# Editing a nanobody against pantothenate kinase

The starting design is a nanobody that sits across helices and loops of pantothenate kinase, touching it with all three CDRs and part of the framework.

Target: MGPGRLKLTPQQALSRLVPHILEMESLAHKRIAIGLAGGPGTGKSTLAAELVTMLNATHPGSAALVPMDGFHMRHAKLEAMGQTDYKGAPHTFEGADFVTFLHHLKTATGVVSGPGYSRKIEDVVEDAFAVQPEVRVLVVEGNYLLLSEGPFAGVRPLLDYAVFIDVPRELVRQRLMKRHGEEGLFTPERNAAHIERNDLPNYDLVSASQDRADVVIELAVER

Starting nanobody: QVQLVESGGGLVQAGDSLRVSCAGSGFTFRNFYLGWFRQAPGKEREFVASIYLESQTYYADSVRGRFTISRDNAESMMYLQMNSLKPEDTAVYYCAAFDLSASASVPIEDRSYWGQGTQVTVSS

This is the structural model for those sequences.
Amino acid sequence: MGPGRLKLTPQQALSRLVPHILEMESLAHKRIAIGLAGGPGTGKSTLAAELVTMLNATHPGSAALVPMDGFHMRHAKLEAMGQTDYKGAPHTFEGADFVTFLHHLKTATGVVSGPGYSRKIEDVVEDAFAVQPEVRVLVVEGNYLLLSEGPFAGVRPLLDYAVFIDVPRELVRQRLMKRHGEEGLFTPERNAAHIERNDLPNYDLVSASQDRADVVIELAVER
Amino acid sequence: QVQLVESGGGLVQAGDSLRVSCAGSGFTFRNFYLGWFRQAPGKEREFVASIYLESQTYYADSVRGRFTISRDNAESMMYLQMNSLKPEDTAVYYCAAFDLSASASVPIEDRSYWGQGTQVTVSS
Repeated sequence: MGPGRLKLTPQQALSRLVPHILEMESLAHKRIAIGLAGGPGTGKSTLAAELVTMLNATHPGSAALVPMDGFHMRHAKLEAMGQTDYKGAPHTFEGADFVTFLHHLKTATGVVSGPGYSRKIEDVVEDAFAVQPEVRVLVVEGNYLLLSEGPFAGVRPLLDYAVFIDVPRELVRQRLMKRHGEEGLFTPERNAAHIERNDLPNYDLVSASQDRADVVIELAVER
Repeated sequence: QVQLVESGGGLVQAGDSLRVSCAGSGFTFRNFYLGWFRQAPGKEREFVASIYLESQTYYADSVRGRFTISRDNAESMMYLQMNSLKPEDTAVYYCAAFDLSASASVPIEDRSYWGQGTQVTVSS
């Protein structure tokens, strides 16, 4: 049978996840990793950031955000592969390095720095965040955490609890169209084509991996 | 030890179809990022199509809807079905394989492999 499925607002999701994670933390002897997976445009990054904030409000310094975004392949490598138009697809990330990094984080006793992604320069920034030694909970956020093939397949065994964030495909399409329109870089026609050719196929791939989660949360719109 | 060999090129008329093939050896085909690139005379090599994971396929805008990439992992074969060919499709077609399981510290040229190419010529 697949994972349980809940339809929750973001606030209801946080109210459910925070106590569960705190219980896991209290019983654990080692650093734990909580995965928040979901397709582009599902709001998982915002939810992950708020989750970290709430965990730290209870136990200061105990939680850190670990985003997958910093493990994008650099632009020059995408050019060599002919894949600059598909940035964001699973093959445009350094998935093996992400698995190695997450494994290291779970066993590290010192400060560990990690990369980030800058939308301003549209490329990777080294040492964009740090995980302090007192951190007990890693909140790992990314699209491809639950894939069963390729380099990212090594992520799921490193997660102590995995949450899949689900948002209906058409709502994701609308959110992505709005976001790209606000960036102002391309015509509406070009933005729509990119969404249909790249973002939505990536959404579909990610959605197919949700059976590897411990719980699926369909995020409802908050009032 | 990694080898890629293209075949199936030739001379065809505009509007015709042609299928090119790539045979791989010396690696596990299933987990590689696999693609077709082409180079027309006097132009830089350009991306055509690629396939990754179970069934994720990607196409250049110039071939979308006309070309179909596929693979047979058991036989270590990759294919490019080219329909509605145009004179602008005339090029040497190369198959390529990229090892995405390698560390980012490995230069891309040391984790990518290329065939020798097969010529496709489309006459008007």

Numbering is sequential along each chain, rather than by an antibody scheme. The binder's Tyr33, Phe37, Phe47 and Phe98 gather around the target's Met81 to Gln83, while its Tyr52 and Tyr58 meet the target loop carrying His91. Binder CDR3 reaches the target's Glu94 and Asp97, and binder Arg30 and Asp61 form salt bridges with target Glu149 and Arg197, respectively.

All structures and binding effects here are computed, and only experiments could confirm them. Each round edits the running best and is compared with it.

## p.Ser50Lys and p.Tyr59Leu

Can you predict how p.Ser50Lys and p.Tyr59Leu affect complex formation? It is predicted to be strongly disfavoured.

In CDR2, Ser50 grazes the target's Gln83, and Tyr59 has a backbone hydrogen bond to its Tyr86. The variant has no reliable pose. Lysine may be too large here, but either edit could be responsible. The starting design stays.

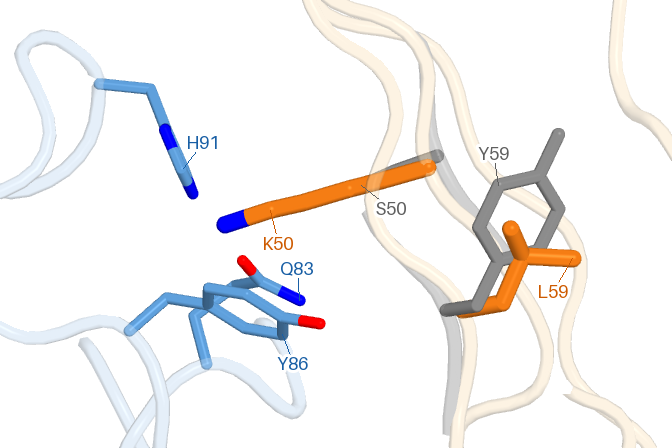
p.Ser50Lys and p.Tyr59Leu, laid onto the earlier pose, with old side chains gray, new ones orange, and target Gln83, Tyr86 and His91 blue. Throughout, dashed lines are the polar contacts of just the one model drawn; the discussion ignores those that don't recur across predictions.

## p.Arg30Ser, p.Gln56Met and p.Ala104Ser

Any binding benefit from p.Arg30Ser, p.Gln56Met and p.Ala104Ser? Yes, a large predicted benefit.

In CDR1, Ser30 gives up the salt bridge to the target's Glu149. In CDR2, Met56 keeps glutamine's contact with target Leu205 and adds Pro201, a nonpolar patch suited to methionine. In CDR3, Ser104 retains alanine's contact with target Glu94 and backbone bond to Asp97, while its hydroxyl also bonds to Asp97. These gains plausibly outweigh the loss, though none is tested alone. All three edits enter the running best.

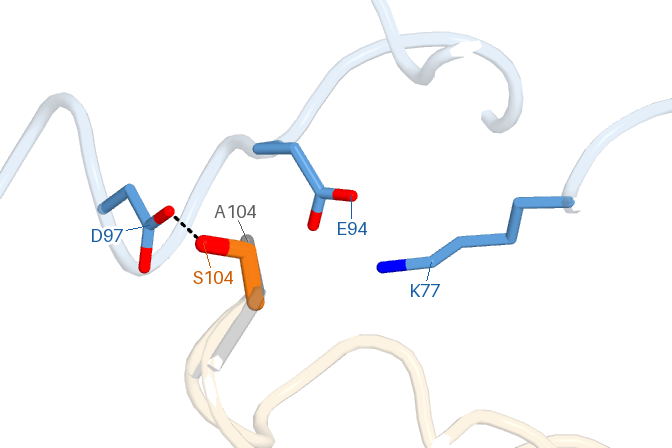
p.Ala104Ser beside target Lys77, Glu94 and Asp97.

## p.Phe98Leu and p.Ser104Asp

Do p.Phe98Leu and p.Ser104Asp tend to improve or spoil binding? They are predicted to spoil it.

In CDR3, Leu98 keeps the target's Met81 but loses Ala80. Asp104 gains salt bridges to target Arg74 and Lys77, yet loses the side-chain bond to Asp97 and puts negative charge near Glu94. Repulsion or thinner packing may cancel the gains. Neither edit is kept.

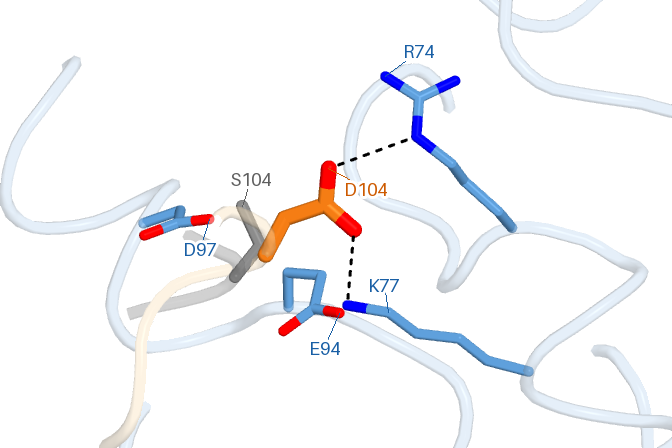
p.Ser104Asp with target Arg74, Lys77, Glu94 and Asp97.

## p.Ser50Asn and p.Phe98Tyr

Do p.Ser50Asn and p.Phe98Tyr sacrifice binding strength? Yes, predicted strength falls sharply.

Asn50 gains a hydrogen bond to the target's Gln83, and Tyr98 trades target Ala80 for Met73 while keeping Met81. However, binder Phe37 loses target Met81, and binder Phe47 loses Gly82. The larger side chains may disturb this framework packing. Both are dropped.

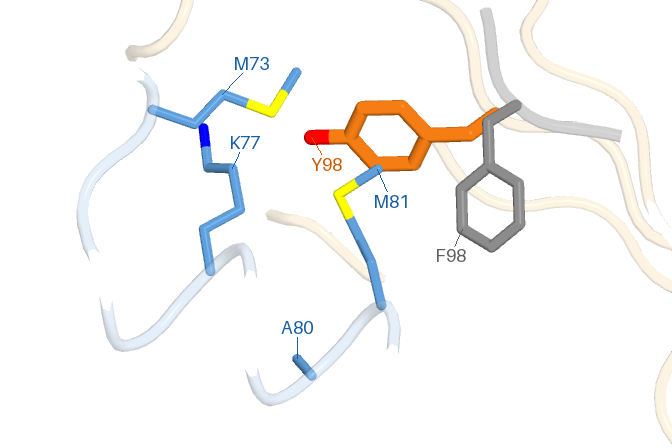
p.Phe98Tyr near target Met73, Lys77, Ala80 and Met81.

## p.Tyr52Thr and p.Tyr58Asp

Up, down or flat: binding after p.Tyr52Thr and p.Tyr58Asp? Far down, by prediction.

These CDR2 tyrosines both touch the target's His91, with Tyr52 also against Pro90 and Tyr58 against Gln83 and Tyr86. No dependable pose emerges without them, perhaps because short polar groups cannot replace broad rings. The running best stands.

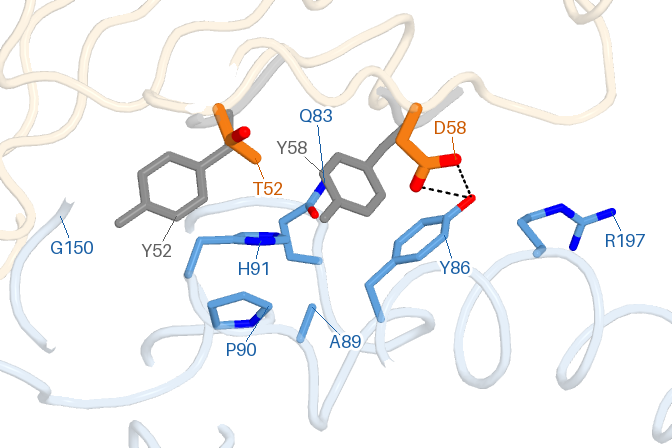
p.Tyr58Asp and p.Tyr52Thr around target Tyr86, Pro90 and His91.

## p.Tyr52Met, p.Tyr58Gln and p.Arg111Lys

What do you expect p.Tyr52Met, p.Tyr58Gln and p.Arg111Lys to do to complex formation? It is predicted to be heavily disfavoured.

Met52 keeps the target's His91 but swaps Pro90 for Pro151, and Gln58 holds only target Tyr86. In CDR3, Lys111 loses arginine's salt bridge to target Glu94 while staying near the like-charged Lys77. Flexible chains seem poor substitutes for the rings, though the lost bridge may contribute. None is retained.

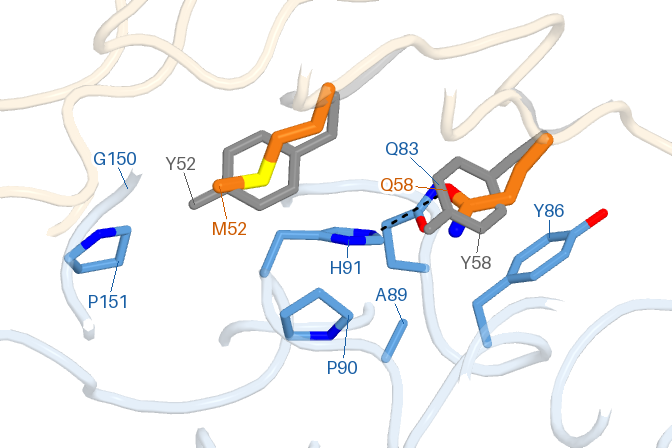
p.Tyr58Gln and p.Tyr52Met with target Tyr86, Pro90, His91 and Pro151.

## p.Leu53Glu and p.Ser104Lys

Is anything gained from p.Leu53Glu and p.Ser104Lys? No, they are a large predicted liability.

In CDR2, Leu53 rests against the target's Glu149 and Leu205. Glutamate replaces that packing with a likely repulsion from Glu149. Lys104 makes backbone bonds to target Lys77 and Asp97 but lacks serine's hydroxyl bond, and the pose shifts. Both edits are discarded.

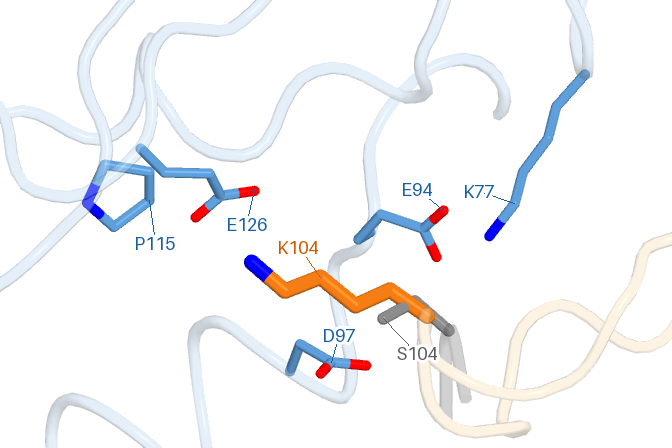
p.Ser104Lys near target Lys77, Glu94 and Asp97.

## p.Tyr33Gln, p.Phe98Trp and p.Leu100Gln

Would p.Tyr33Gln, p.Phe98Trp and p.Leu100Gln help or spoil binding? They are expected to spoil it badly.

In CDR1, Gln33 hydrogen-bonds to the target's Gln83 and His91 but loses tyrosine's contact with Met81. In CDR3, Gln100 also leaves target Met81, touching His91 and Pro151, while Trp98 loses target Ala80. Polar amides probably make poorer neighbours for the greasy methionine. The running best is unchanged.

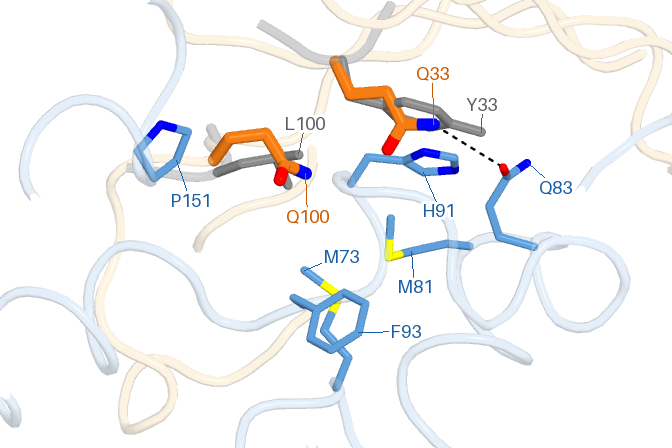
p.Leu100Gln and p.Tyr33Gln around target Met81, Gln83 and His91.

## p.Tyr33Arg and p.Tyr52Gly

Do p.Tyr33Arg and p.Tyr52Gly cost binding strength? Yes, the predicted cost is large.

Both tyrosines lie against the target's His91, and the variant cannot be placed with confidence. Arginine may bring unwelcome charge beside target Met81, while glycine leaves no side chain to cover Pro90. Neither goes forward.

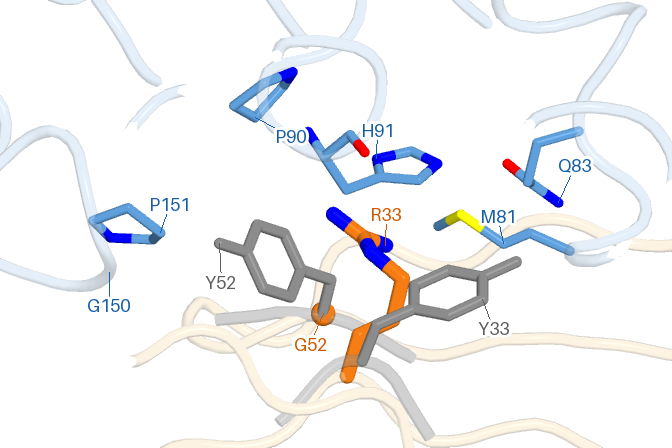
p.Tyr33Arg and p.Tyr52Gly, laid onto the earlier pose, with target Met81, Pro90 and His91.

## p.Tyr58Leu and p.Phe98Val

Which way does binding move after p.Tyr58Leu and p.Phe98Val? Steeply down, in the model.

The original rings cover the target's Tyr86 and His91 from position 58, and Ala80 and Met81 from position 98. Both replacements are hydrophobic, yet no trustworthy pose results, suggesting that size and shape matter too. The rings stay.

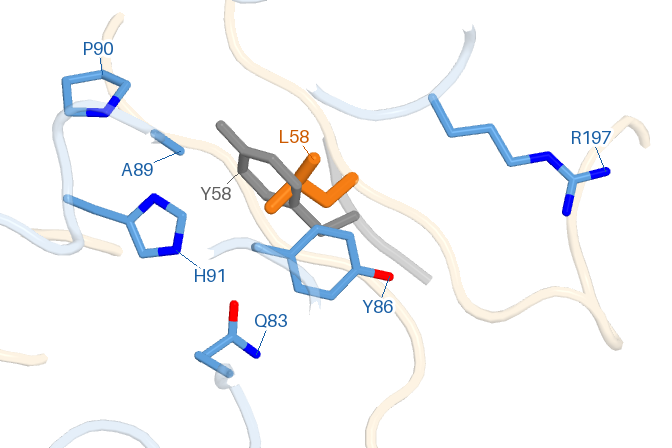
p.Tyr58Leu beside target Gln83, Tyr86 and His91.

## p.Glu54Thr and p.Tyr59Thr

How will complex formation respond to p.Glu54Thr and p.Tyr59Thr? It is predicted to be disfavoured.

In CDR2, Thr54 replaces a like-charge encounter with the target's Glu149 by hydrogen bonding to it, and Thr59 preserves the backbone bond to target Tyr86. These contacts do not explain the decline. The edits are set aside.

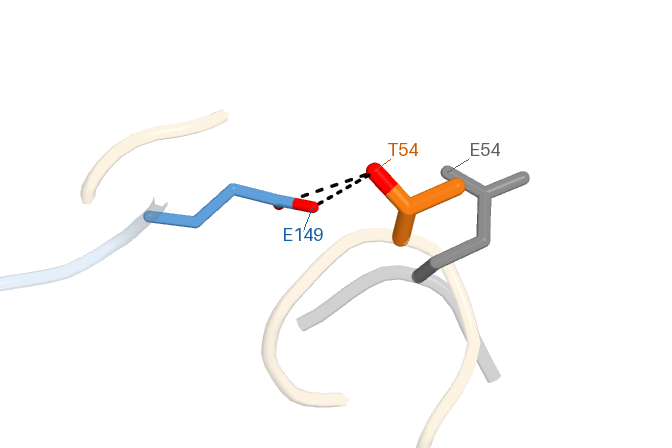
p.Glu54Thr next to target Glu149.

## p.Ser50Tyr, p.Tyr58Asp and p.Ser101Asp

Any benefit from p.Ser50Tyr, p.Tyr58Asp and p.Ser101Asp? None, and the predicted harm is large.

Ser50 only brushes the target's Gln83, as CDR3's Ser101 does its Ala96 and Pro151. The variant has no settled pose. Crowding at 50, the missing ring at 58 or added charge could each be responsible. None is adopted.

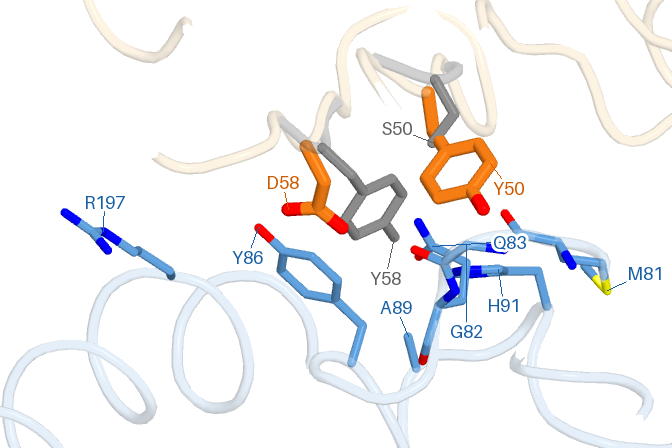
p.Tyr58Asp and p.Ser50Tyr, laid onto the earlier pose, with target Gln83, Tyr86 and His91.

## p.Leu53Tyr and p.Ser104Lys

Is binding improved or spoiled by p.Leu53Tyr and p.Ser104Lys? It is predicted to suffer greatly.

Tyr53 extends leucine's contacts to the target's Leu147 and Gly150 and bonds to the Glu149 backbone. Lys104 gains a salt bridge to target Glu126 but again lacks the hydroxyl bond to Asp97. Its presence in both losing pairs casts suspicion on lysine without isolating it. The running best holds.

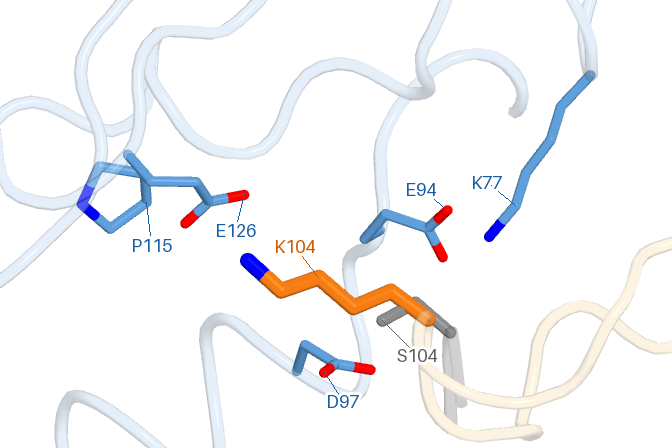
p.Ser104Lys with target Glu94, Asp97 and Glu126.

## p.Tyr33Leu and p.Ser55Thr

Do p.Tyr33Leu and p.Ser55Thr sacrifice binding strength? No, predicted strength improves.

Leu33 loses tyrosine's hydrogen bonds to the target's Gln83 and Met81 backbone but still nestles against Met81, Gln83 and His91. Binder Ser50 now bonds to that Gln83, and binder Phe47 reaches target Tyr86. Binder Arg64 loses its bond to Tyr86, and binder Arg111 leaves both target Glu94 and Lys77.

A compact nonpolar residue at 33 may let its neighbours settle better. Position 55 in CDR2 makes no steady contact before or after, but could act indirectly. Both edits join the running best.

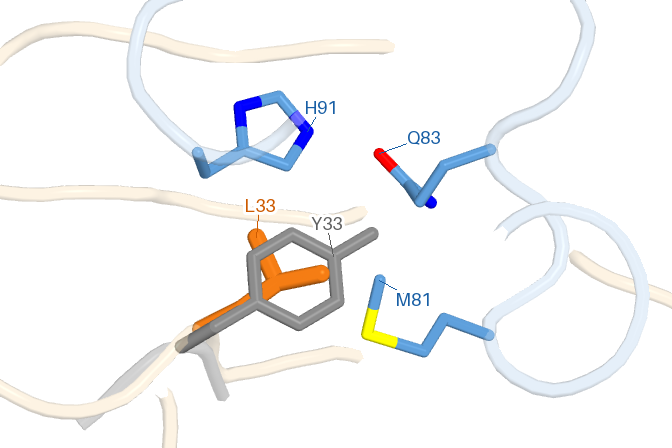
p.Tyr33Leu among target Met81, Gln83 and His91.

## p.Tyr58Ala and p.Leu100Val

Does binding rise, fall or hold after p.Tyr58Ala and p.Leu100Val? It is predicted to fall.

Ala58 keeps the target's Tyr86 but loses Ala89 and His91. Val100 keeps target His91 and adds Met73 and Met81, which apparently cannot offset the missing ring. Binder Met56 also slips off target Pro201. Neither edit stays.

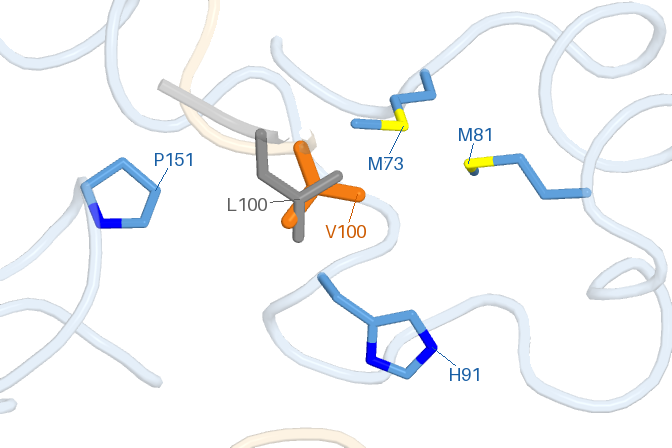
p.Leu100Val near target Met73, Met81 and His91.

## p.Leu33Met, p.Tyr58His and p.Phe98Asp

What outcome would you predict for complex formation with p.Leu33Met, p.Tyr58His and p.Phe98Asp? It is strongly disfavoured in the model.

Met33 touches the same target residues as leucine. The smaller ring of His58 reaches only target Tyr86, and Asp98 puts a charge against target Met81, probably a poor match. All three are dropped.

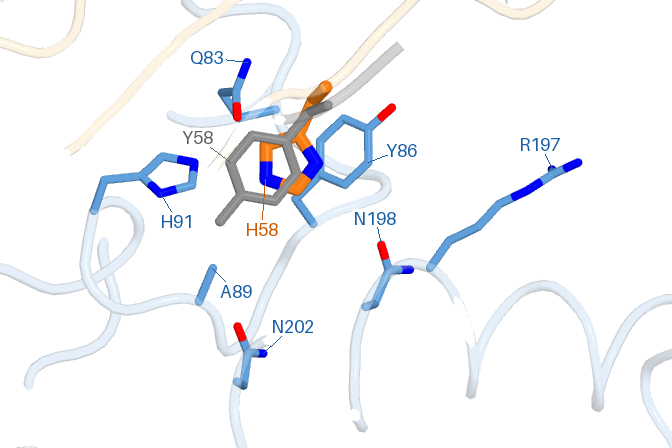
p.Tyr58His with target Tyr86, Ala89 and His91.

## What this target wants from a binder

The best design carries p.Arg30Ser, p.Tyr33Leu, p.Ser55Thr, p.Gln56Met and p.Ala104Ser. It has a confidently modelled interface and far better predicted binding than the start.

Final nanobody: QVQLVESGGGLVQAGDSLRVSCAGSGFTFSNFLLGWFRQAPGKEREFVASIYLETMTYYADSVRGRFTISRDNAESMMYLQMNSLKPEDTAVYYCAAFDLSASSSVPIEDRSYWGQGTQVTVSS

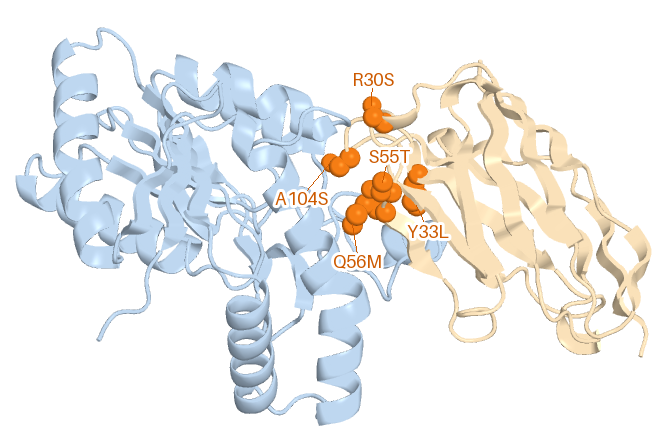
The final complex, with the target pale blue, the binder pale orange and side chains that differ from the start as orange spheres.

Because the edits come in groups, each preference is an inference. The predictions favor nonpolar cover around the target's Met81 and His91, supplied by binder Leu33, Phe37, Phe47, Phe98, Leu100 and Ile108. They favor tyrosines at binder positions 52 and 58 against the target loop from Tyr86 to His91, and hydrophobic Leu53 and Met56 against the target's Leu205 patch.

For polar contacts, they favor small serines at binder positions 50 and 104, bonding to target Gln83 and Asp97. Binder Tyr59 keeps its backbone bond to target Tyr86, and binder Asp61 its salt bridge to target Arg197.

The predictions argue against enlarging binder position 50, replacing the rings at 52, 58 or 98, and placing charge at 33, 53 or 104. Extra hydrogen bonds or salt bridges are not enough to recommend a design, since several variants gain them and still lose predicted binding.